Mutations in a nanobody modelled against a haloarchaeal malyl-CoA lyase

The target was L-malyl-CoA/beta-methylmalyl-CoA lyase (citE1) from Haloarcula marismortui. The site on it was assembled from loops, helices and strands, with aromatic and aliphatic side chains lying among charged ones.

Target sequence: MTRLCRTFQTAPAAIPNDNSAKFLVSGLTSKGFQAPDWLVPDIEDGTAPSMKDEAVDNIIEHIPDHADDFAGDILPRVEWAYDDANARERGIEQVTRLAEAVGEELDGFVFPKVGRLDDVRDAAGVIADAERDAGLPEGTLEMAIILETAPGRSDLREICQYATDSRLSGLVFGPVDYTAELGGRTLDGERPRWDGLLEALSNETSAADIVAIGGPFDQLFHERAGVTYYNAEGYADQVAYEATIGIDGSWSLHPKQTEQANRIHMPTVEEMERDLHKIESFNEAKREGTGAVVVDGQMVDEATYKNFANTVKTVRAIDETHPAQTEAYYDDDLLARARDVELIFG

Starting nanobody (VHH) sequence: QVQLVESGGGMVQPGGSLRLSCAASGFTFSSYEMSWVRRAPGKGPEWVSTISSSGGSTSYADSVKGRFTISRDNAKNTLYLQMNSLKPEDTALYYCARGFTVYYRGTYRYAMDVWGQGTQVTVSS

Predicted complex (target, then binder):
Amino acid sequence: MTRLCRTFQTAPAAIPNDNSAKFLVSGLTSKGFQAPDWLVPDIEDGTAPSMKDEAVDNIIEHIPDHADDFAGDILPRVEWAYDDANARERGIEQVTRLAEAVGEELDGFVFPKVGRLDDVRDAAGVIADAERDAGLPEGTLEMAIILETAPGRSDLREICQYATDSRLSGLVFGPVDYTAELGGRTLDGERPRWDGLLEALSNETSAADIVAIGGPFDQLFHERAGVTYYNAEGYADQVAYEATIGIDGSWSLHPKQTEQANRIHMPTVEEMERDLHKIESFNEAKREGTGAVVVDGQMVDEATYKNFANTVKTVRAIDETHPAQTEAYYDDDLLARARDVELIFG
Amino acid sequence: QVQLVESGGGMVQPGGSLRLSCAASGFTFSSYEMSWVRRAPGKGPEWVSTISSSGGSTSYADSVKGRFTISRDNAKNTLYLQMNSLKPEDTALYYCARGFTVYYRGTYRYAMDVWGQGTQVTVSS
């Protein structure tokens, strides 16, 4: 895995406030572990219907001031829906305006509520037309989509296969709209679990070498006796599950969630020490003509080596984008070993 | 490491005054809204007061309005609560809390994410 996306942070691009761009600018200027890998200025569900034009204006106004200092990627979520021509028309206008005004500062767009493969191709065509009209090189702007419709789910494999020859770089799960389209229900506070879908998403995106991103966790708070607490444990549990089944990144609704997801998606110091030791031992044995080695009771061969190499590749990807994070998280010696070790396989 | 350390509690007679302090470290204090919350014996937490990051806006629970004053010194990373005209019902463990504002689904919500250990205030004859 080489595309970094531990965190997909949506931020409303306009809110009802004297500073309507408050959360957009907060996302662009977040520091340390609150800095997302993907910032998603949200024109769609994060912005009220009456404020969509203001959201576009805010992105155009503020992205140029901050893009050079923002280490991650910036992909606005525009309006779209496979079954709503008006939403598609507004999305086309939004992509066109944004590509013209700030296309050199953006990394791509996020399209919600996509349908079957043909609808995904239509969305990609909107970006291609906007690039041409703005004078941008073909392929400058990437595409991520939100998998949240029954037709989209039906074409999951075909959509991922399409990514090998297209600008499509990531699929994001949208559980609320997906549940609603299937006619699913919340009974006695129990939300549907979509573990099978998430596993399929992880599988098909891995086969296509693109990113998979889990759905939002909107139970942001506990309330007890009139006091509102942040629900750190609930989010951490969801992110940990996503990481264990091979989902590449987590949806974040706030810099607090981004910090948690960034940290959870980091290899731990213990994992790094363990996996580096095994890589280094195997490399030494290979140089001495030995084909496999037992380290701490485990056989290290080409197949198991690749698992250890993934740890180093993940750290290197984070280090390239956010060296301040890796330098704060790991000891200098450990980080130097991760940067320098030769990855013979993987 | 984010830390909030409260001080200034103690025993006082009804009608008396106390000033609580909260020393903050490990974060940019001036960027956060701050609150006081109290927990009386055998009761759940009760919000007391909140102050904006700049100190320009304050709010109070009805039970303390007019008697308590929240303030902050951003240069010293310190939050204060001046408590006057104390009553026996003000007896509680007083906590300093760091908060933040979330806009989600059309609604602003204030939530607290870091707490101190608290300082005891006891008002009795």
């Amino acid at each position: 895995m080489t595309r970094l996306c531990r965190t997909f942070q949506t931020a409303p691009a306009a809110i009802p406030n004297d500073n309507s761009a408050k959360f957009l600018v907060s996302g662009l200027t977040s520091k340390g572990f609150q800095a997302p890998d993907w910032l998603v200025p949200d024109i769609e569900d994060g912005t009220a219907p009456s404020m969509k034009d203001e959201a576009v204006d805010n992105i155009i106004e503020h992205i140029p001031d901050h893009a050079d200092d923002f280490a991650g990627d910036i992909l606005p979520r525009v309006e779209w829906a496979y079954d709503d021509a008006n939403a598609r028309e507004r999305g086309i206008e939004q992509v066109t305006r944004l590509a013209e005004a700030v296309g050199e500062e953006l990394d791509g767009f996020v399209f919600p509520k996509v349908g079957r493969l043909d609808d995904v191709r239509d969305a990609a065509g909107v970006i291609a037309d906007a690039e041409r009209d703005a004078g941008l090189p073909e392929g400058t702007l990437e595409m991520a989509i939100i998998l949240e419709t029954a037709p989209g789910r039906s074409d999951l494999r075909e959509i991922c296969q399409y990514a090998t020859d297209s600008r499509l770089s990531g699929l994001v799960f949208g559980p609320v709209d997906y549940t609603a389209e299937l006619g699913g229900r919340t009974l006695d506070g129990e939300r549907p679990r979509w573990d099978g879908l998430l596993e399929a998403l992880s599988n098909e995106t891995s086969a296509a070498d693109i990113v998979a991103i889990g759905g939002p966790f909107d139970q942001l708070f506990h309330e007890r006796a009139g006091v509102t607490y942040y629900n750190a444990e609930g989010y951490a549990d969801q992110v940990a599950y996503e990481a264990t089944i091979g989902i590449d990144g987590s949806w974040s609704l706030h810099p607090k969630q981004t910090e948690q997801a960034n940290r959870i998606h980091m290899p731990t110091v213990e994992e790094m020490e363990r996996d580096l030791h095994k890589i280094e031992s195997f490399n030494e044995a290979k140089r001495e003509g030995t084909g496999a080695v037992v380290v701490d009771g485990q056989m290290v061969d080409e197949a198991t080596y690749k698992n250890f190499a993934n740890t180093v590749k993940t750290v290197r990807a984070i280090d390239e984008t956010h060296p301040a994070q890796t330098e704060a998280y790991y000891d200098d010696d450990l980080l130097a070993r991760a940067r320098d070790v030769e990855l013979i396989f993987g | 490491q984010v830390q909030l350390v409260e001080s200034g509690g103690g025993m006082v007679q009804p009608g008396g005054s106390l000033r609580l302090s909260c020393a903050a470290s490990g974060f940019t204090f001036s960027s956060y809204e701050m609150s006081w919350v109290r927990r009386a014996p055998g009761k759940g937490p009760e919000w007391v007061s909140t102050i904006s990051s700049s100190g320009g806006s304050t709010s109070y629970a009805d039970s303390v309005k007019g008697r308590f004053t929240i303030s902050r010194d951003n240069a010293k990373n310190t939050l204060y609560l001046q408590m006057n005209s104390l009553k026996p019902e003000d007896t509680a463990l007083y906590y300093c809390a760091r908060g933040f504002t979330v806009y989600y689904r059309g609604t602003y919500r204030y939530a607290m994410d870091v707490w101190g250990q608290g300082t005891q205030v006891t008002v009795s004859s």

Residues are numbered sequentially along each chain, without an antibody numbering scheme. Every structure and every verdict on binding here came from computation, not experiment.

The starting binder engaged the site mainly through its third complementarity-determining region (CDR3), with help from framework residues Pro45 and Trp115. Each mutant was built on and compared with the best design so far, called the template.

1. Binder phenylalanine 100 was changed to tyrosine and arginine 109 to threonine, both in CDR3. Phe100 had rested against target Tyr230, His254 and Lys256, while Arg109 had lain on Phe221 and formed a salt bridge with Glu223. The pair was computed to be unfavorable, and the template was kept. The mutant could not be placed reliably on the target. A poorly accommodated hydroxyl or the removal of a long, positive side chain might have been responsible.

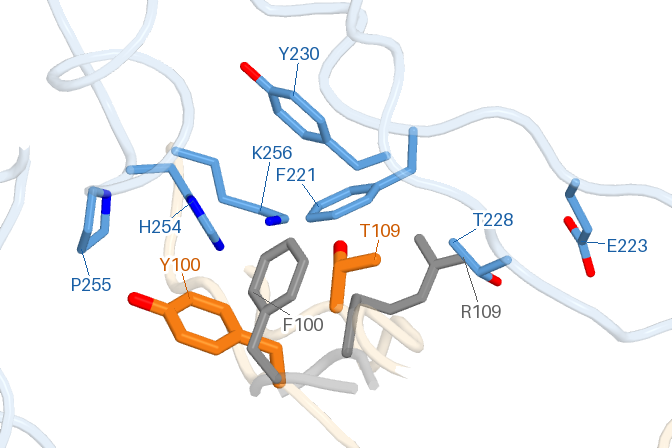
Phenylalanine 100 to tyrosine and arginine 109 to threonine, with old side chains gray, new ones orange, and target residues including Phe221, Glu223, Tyr230 and His254 blue. Throughout, dashed lines are the polar contacts of just the one model drawn; the text goes by what most predictions agree on, which may be fewer bonds.

2. The binder took serine 59 to tyrosine in CDR2 and alanine 111 to glycine in CDR3. Ser59 had made no lasting contact, and Ala111 had sat against target Phe221. The modelled interaction got much stronger, and this mutant became the template. Tyr59 found no partner, Gly111 only grazed target Phe221 and Thr228, and binder Val102 gained contact with target Leu220. Removing the methyl group may have let the loop settle more closely, although this mutant did not separate the mutations.

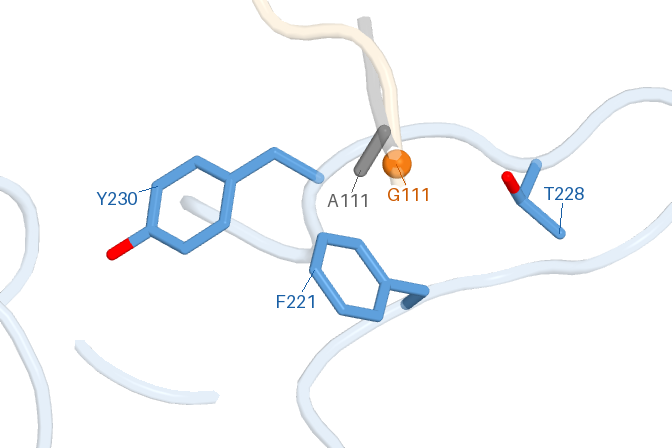
Alanine 111 to glycine, with target Phe221, Thr228 and Tyr230.

3. Within CDR3, tyrosine 104 went to isoleucine, arginine 109 to asparagine and methionine 112 to tyrosine. Tyr104 had touched target Asp218 and Leu253, and Arg109 had touched Phe221. Met112 had met target Val227 and made main-chain hydrogen bonds with Thr228 and Tyr230. The combination was predicted to weaken binding and was dropped. Asn109 and Tyr112 preserved their predecessors' contacts, but Ile104 met target Leu220 instead. Binder Arg105 left target Asp45 and Val176 for Asp218, approaching the like-charged Arg191. Loss of the ring at 104 may have rearranged the loop.

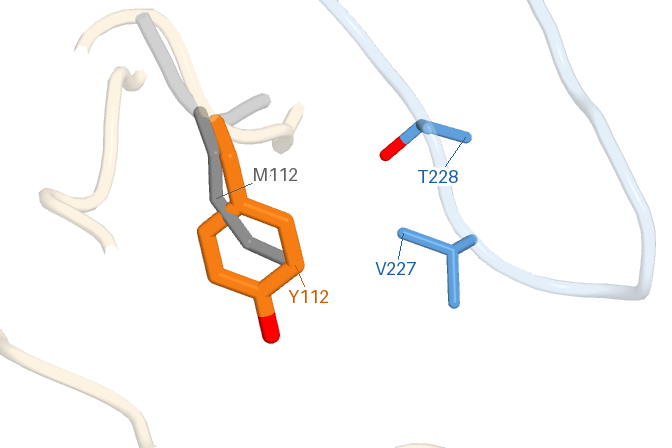
Methionine 112 to tyrosine, with target Val227 and Thr228.

4. Also in CDR3, phenylalanine 100 was changed to asparagine, threonine 101 to histidine and tyrosine 103 to leucine. Phe100 had contacted target Phe221, Tyr230, His254 and Lys256, Thr101 had brushed Phe23 and His254, and Tyr103 had covered Pro12, Ile15, Pro16 and Phe23. The modelled interface deteriorated sharply, so the template stood. No dependable bound arrangement emerged. Stripping aromatic rings from separate patches was a plausible cause, though the bulkier histidine could also have contributed.

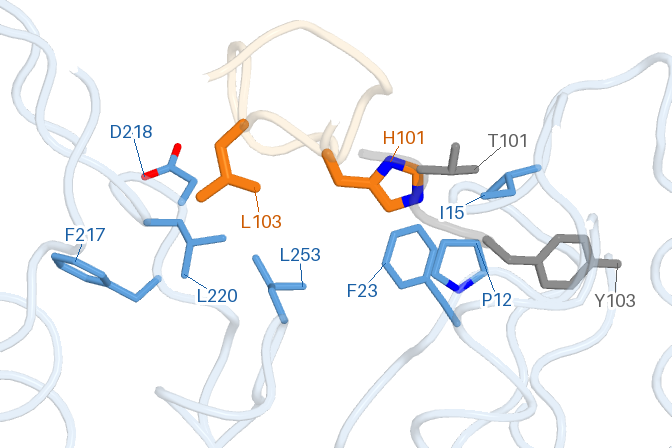
Tyrosine 103 to leucine and threonine 101 to histidine, with the old binder superimposed on the new pose, near target residues including Pro12, Ile15 and Phe23.

5. Binder tyrosine 59 was returned to serine, and valine 102 in CDR3 went to isoleucine. Tyr59 had no regular partner, whereas Val102 had nestled against target Leu220 and His254. This mutant was expected to be a weaker binder and was set aside. Ser59 remained unengaged and Ile102 touched the same residues as valine, so the contacts did not explain the loss. The space may have been too tight for an extra carbon.

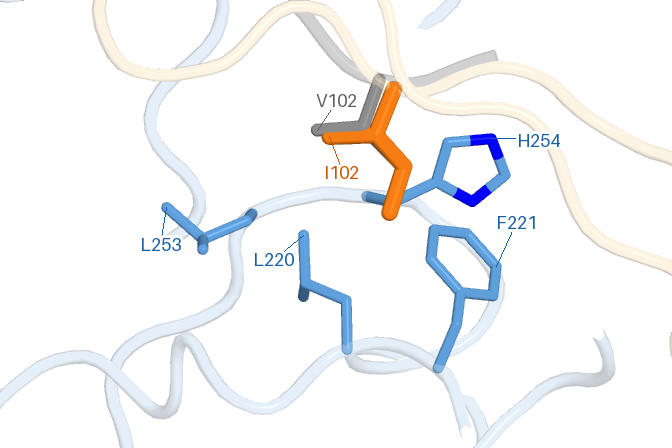
Valine 102 to isoleucine, with target Leu220, Phe221, Leu253 and His254.

6. In CDR2, threonine 50 was changed to tyrosine, serine 53 to glutamate and tyrosine 59 to serine. None of the old residues had consistently reached the target. The modelled interface improved, and all three mutations entered the template. Glu53 formed a salt bridge with Lys22 on a target helix, while Tyr50 and Ser59 stayed out of contact and binder Met112 lost its packing against target Val227. The new charge pair was the likeliest explanation, but it was not tested alone.

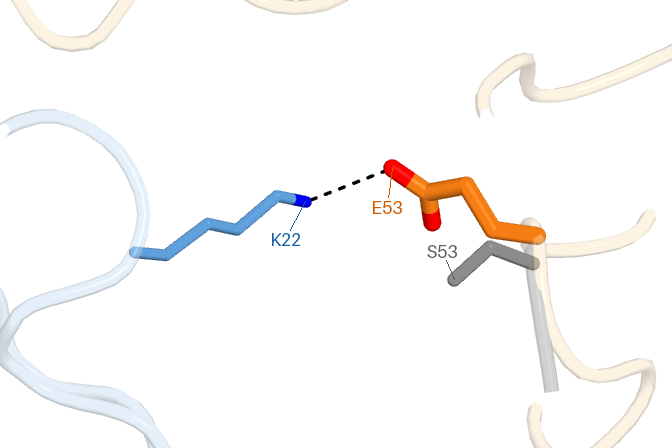
Serine 53 to glutamate, with target Lys22.

7. The binder took serine 31 to glutamine in CDR1 and glycine 99 to alanine in CDR3, at positions with no persistent target contact. The mutations were computed to be unfavorable and were not retained. Neither new side chain engaged the target, although binder Met112 regained target Val227. The contacts offered no clear cause, but the loop may have needed the small size or backbone freedom of glycine.

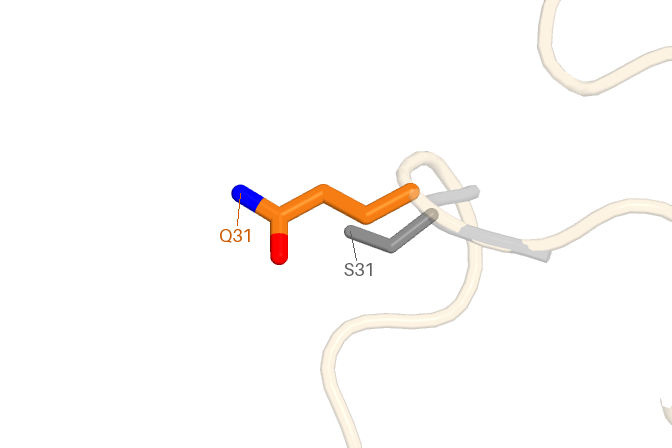
Serine 31 to glutamine, with no target residue near enough to draw.

8. Binder serine 31 went to arginine, framework leucine 93 to valine, and CDR3 arginine 105 to lysine. Only Arg105 had reached the target, lightly touching Asp45 and Val176. Predicted binding was essentially unchanged, and the template was kept. Arg31 hydrogen-bonded to target Ser26, Thr29 and Ser30, while Lys105 paired with target Asp218 but lay near the positive Arg191. A gain and a penalty may have cancelled, or both may have been small.

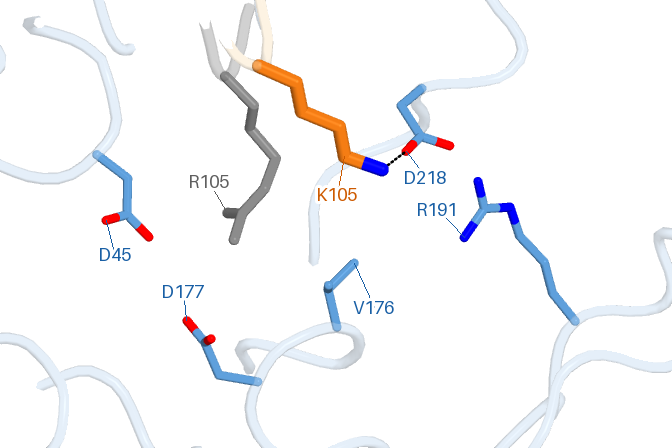
Arginine 105 to lysine, with target Asp45, Val176, Asp177, Arg191 and Asp218.

9. Binder serine 31, which had no stable partner, was changed to glutamine alone. The mutation was computed to be neutral and was not adopted. Gln31 again found no partner, although binder Glu33 gained a salt bridge with target Lys22. By comparison, glycine 99 to alanine was probably the damaging mutation in mutant 7.

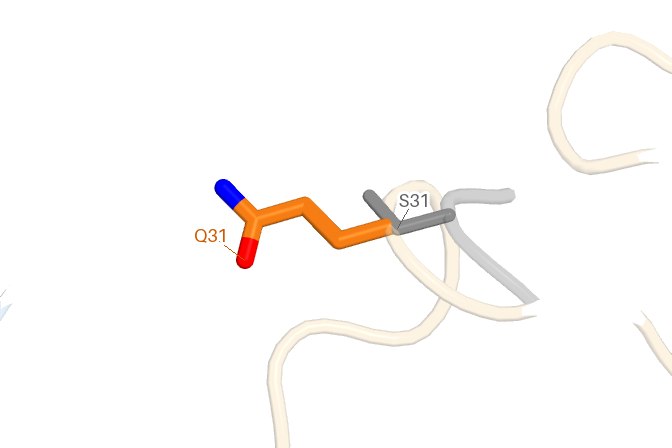
Serine 31 to glutamine, without any target residue in drawing range.

10. Binder serine 31 to arginine and arginine 109 to lysine were combined with proline 45 to arginine and alanine 75 to valine in the framework. Ser31 and Ala75 had been unengaged, and Pro45 had leaned on target Ala225 and Val227. Arg109 had touched target Phe221 and hydrogen-bonded to the Asp218 backbone. The set was predicted to strengthen binding, and this mutant became the template. Arg31 hydrogen-bonded to target Ser26 and Thr29, and Lys109 retained only Phe221. Arg45 skimmed target Ala225, Val227 and Tyr229, while Val75 stayed clear. The bonds from Arg31 may have helped, but similar ones had brought no net gain in mutant 8, so the credit remained uncertain.

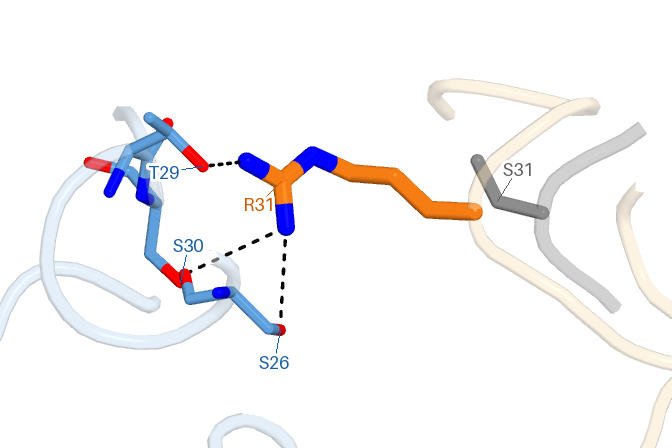
Serine 31 to arginine, with target Ser26, Thr29 and Ser30.

11. Binder glutamate 53 was changed to aspartate, alongside glutamine 82 to leucine and proline 88 to serine in the framework. Only Glu53 had met the target, at Lys22. The modelled interaction stayed about as strong, leaving the template in place. Asp53 kept the salt bridge, suggesting that charge mattered more than length, and the framework positions remained unengaged. Binder Arg31 lost its bonds to target Ser26, while binder Tyr110 and Met112 added contacts with target Thr228.

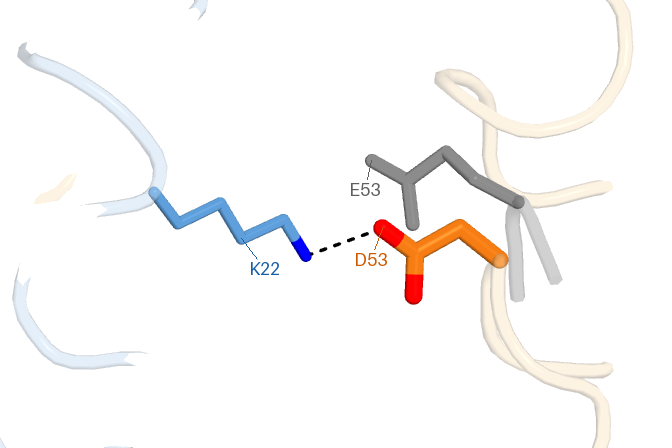
Glutamate 53 to aspartate, with target Lys22.

12. The binder took serine 30 to aspartate in CDR1, arginine 39 to glutamine in the framework and serine 59 to tyrosine in CDR2. None had held a target contact. The mutant was expected to bind about equally well and was not carried forward. The replacements also lacked partners, which probably explained the tolerance. Elsewhere, binder Tyr104 gained a hydrogen bond to target Asp218, and binder Arg105 lost contact with target Val176.

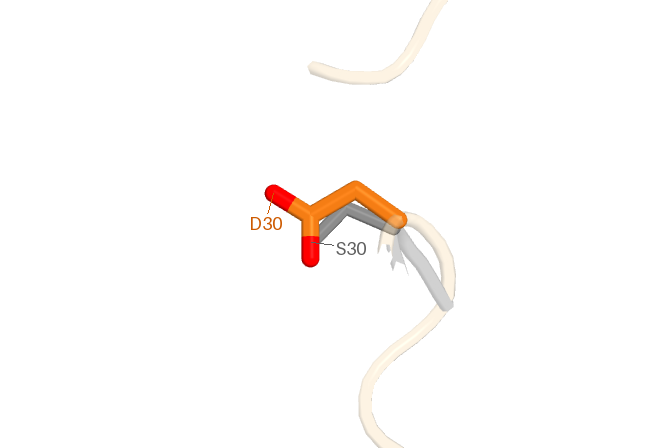
Serine 30 to aspartate, with no target residue close enough to show.

13. In CDR3, phenylalanine 100 went to methionine and arginine 105 to histidine. Phe100 had lain among target Phe221, Tyr230, His254 and Lys256, and Arg105 had paired with Asp45 and touched Val176. The modelled interaction got weaker, and the template was retained. Met100 kept the same neighbors, but His105 lost the salt bridge and scarcely reached Val176. Among other shifts, binder Arg31 lost its bonds to target Ser26. The missing charge, a poorer fit of flexible methionine among aromatic rings, or both could have accounted for the result.

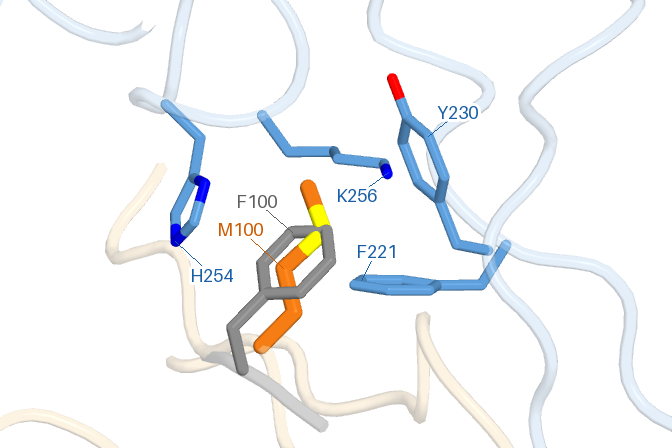
Phenylalanine 100 to methionine, with target Phe221, Tyr230, His254 and Lys256.

14. Binder serine 59, still without a target partner, was changed to tyrosine alone. Predicted binding held level, and the template remained. Tyr59 made no lasting contact, though the backbone of binder Tyr110 gained a hydrogen bond to target Thr228. If position 59 was equally indifferent in earlier templates, Gly111 explained the gain in mutant 2 and Ile102 the loss in mutant 5.

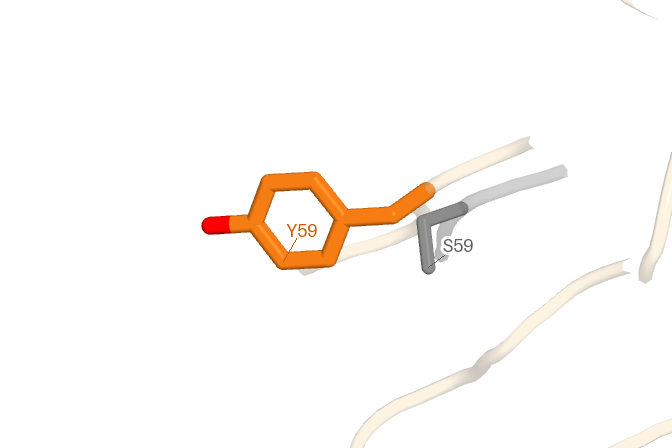
Serine 59 to tyrosine, with no target residue near enough to appear.

The best design overall was mutant 10, which had a confidently modelled interface and was expected to be a much stronger binder than the starting nanobody. It differed from the start by Arg31, Arg45, Tyr50, Glu53, Val75, Lys109 and Gly111.

Final sequence: QVQLVESGGGMVQPGGSLRLSCAASGFTFSRYEMSWVRRAPGKGREWVSYISESGGSTSYADSVKGRFTISRDNVKNTLYLQMNSLKPEDTALYYCARGFTVYYRGTYKYGMDVWGQGTQVTVSS

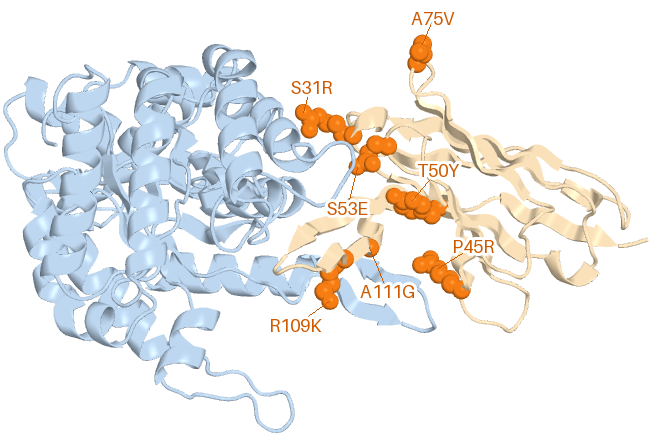
The whole final complex, with the target pale blue, the binder pale orange and side chains that differ from the start as orange spheres.

The predictions favored an interface carried by an aromatic CDR3. Binder Phe100 lay among target Phe221, Tyr230, His254 and Lys256, Tyr103 covered the nonpolar patch around target Ile15 and Phe23, and Tyr104 met target Asp218 and Leu253. The main chain at binder position 112 bonded to the target strand at Thr228 and Tyr230 with either side chain tried. Binder Tyr108, Asp113 and Trp115 also made contacts but were never varied. Within the loop, the predictions appeared to favor glycine at 99 and 111 and valine over isoleucine at 102.

Around this core, the favored binder offered an acidic residue at 53 to target Lys22, arginine at 105 to target Asp45, and a long, positive side chain at 109 beside target Phe221. Arginine at 31 supplied hydrogen bonds of less certain value. The predictions argued against replacing the CDR3 aromatics or enlarging the small residues beside them, though most of that evidence came from combined mutations. Changes at binder positions 30, 39, 59, 82 and 88, all out of contact, offered no predicted gain.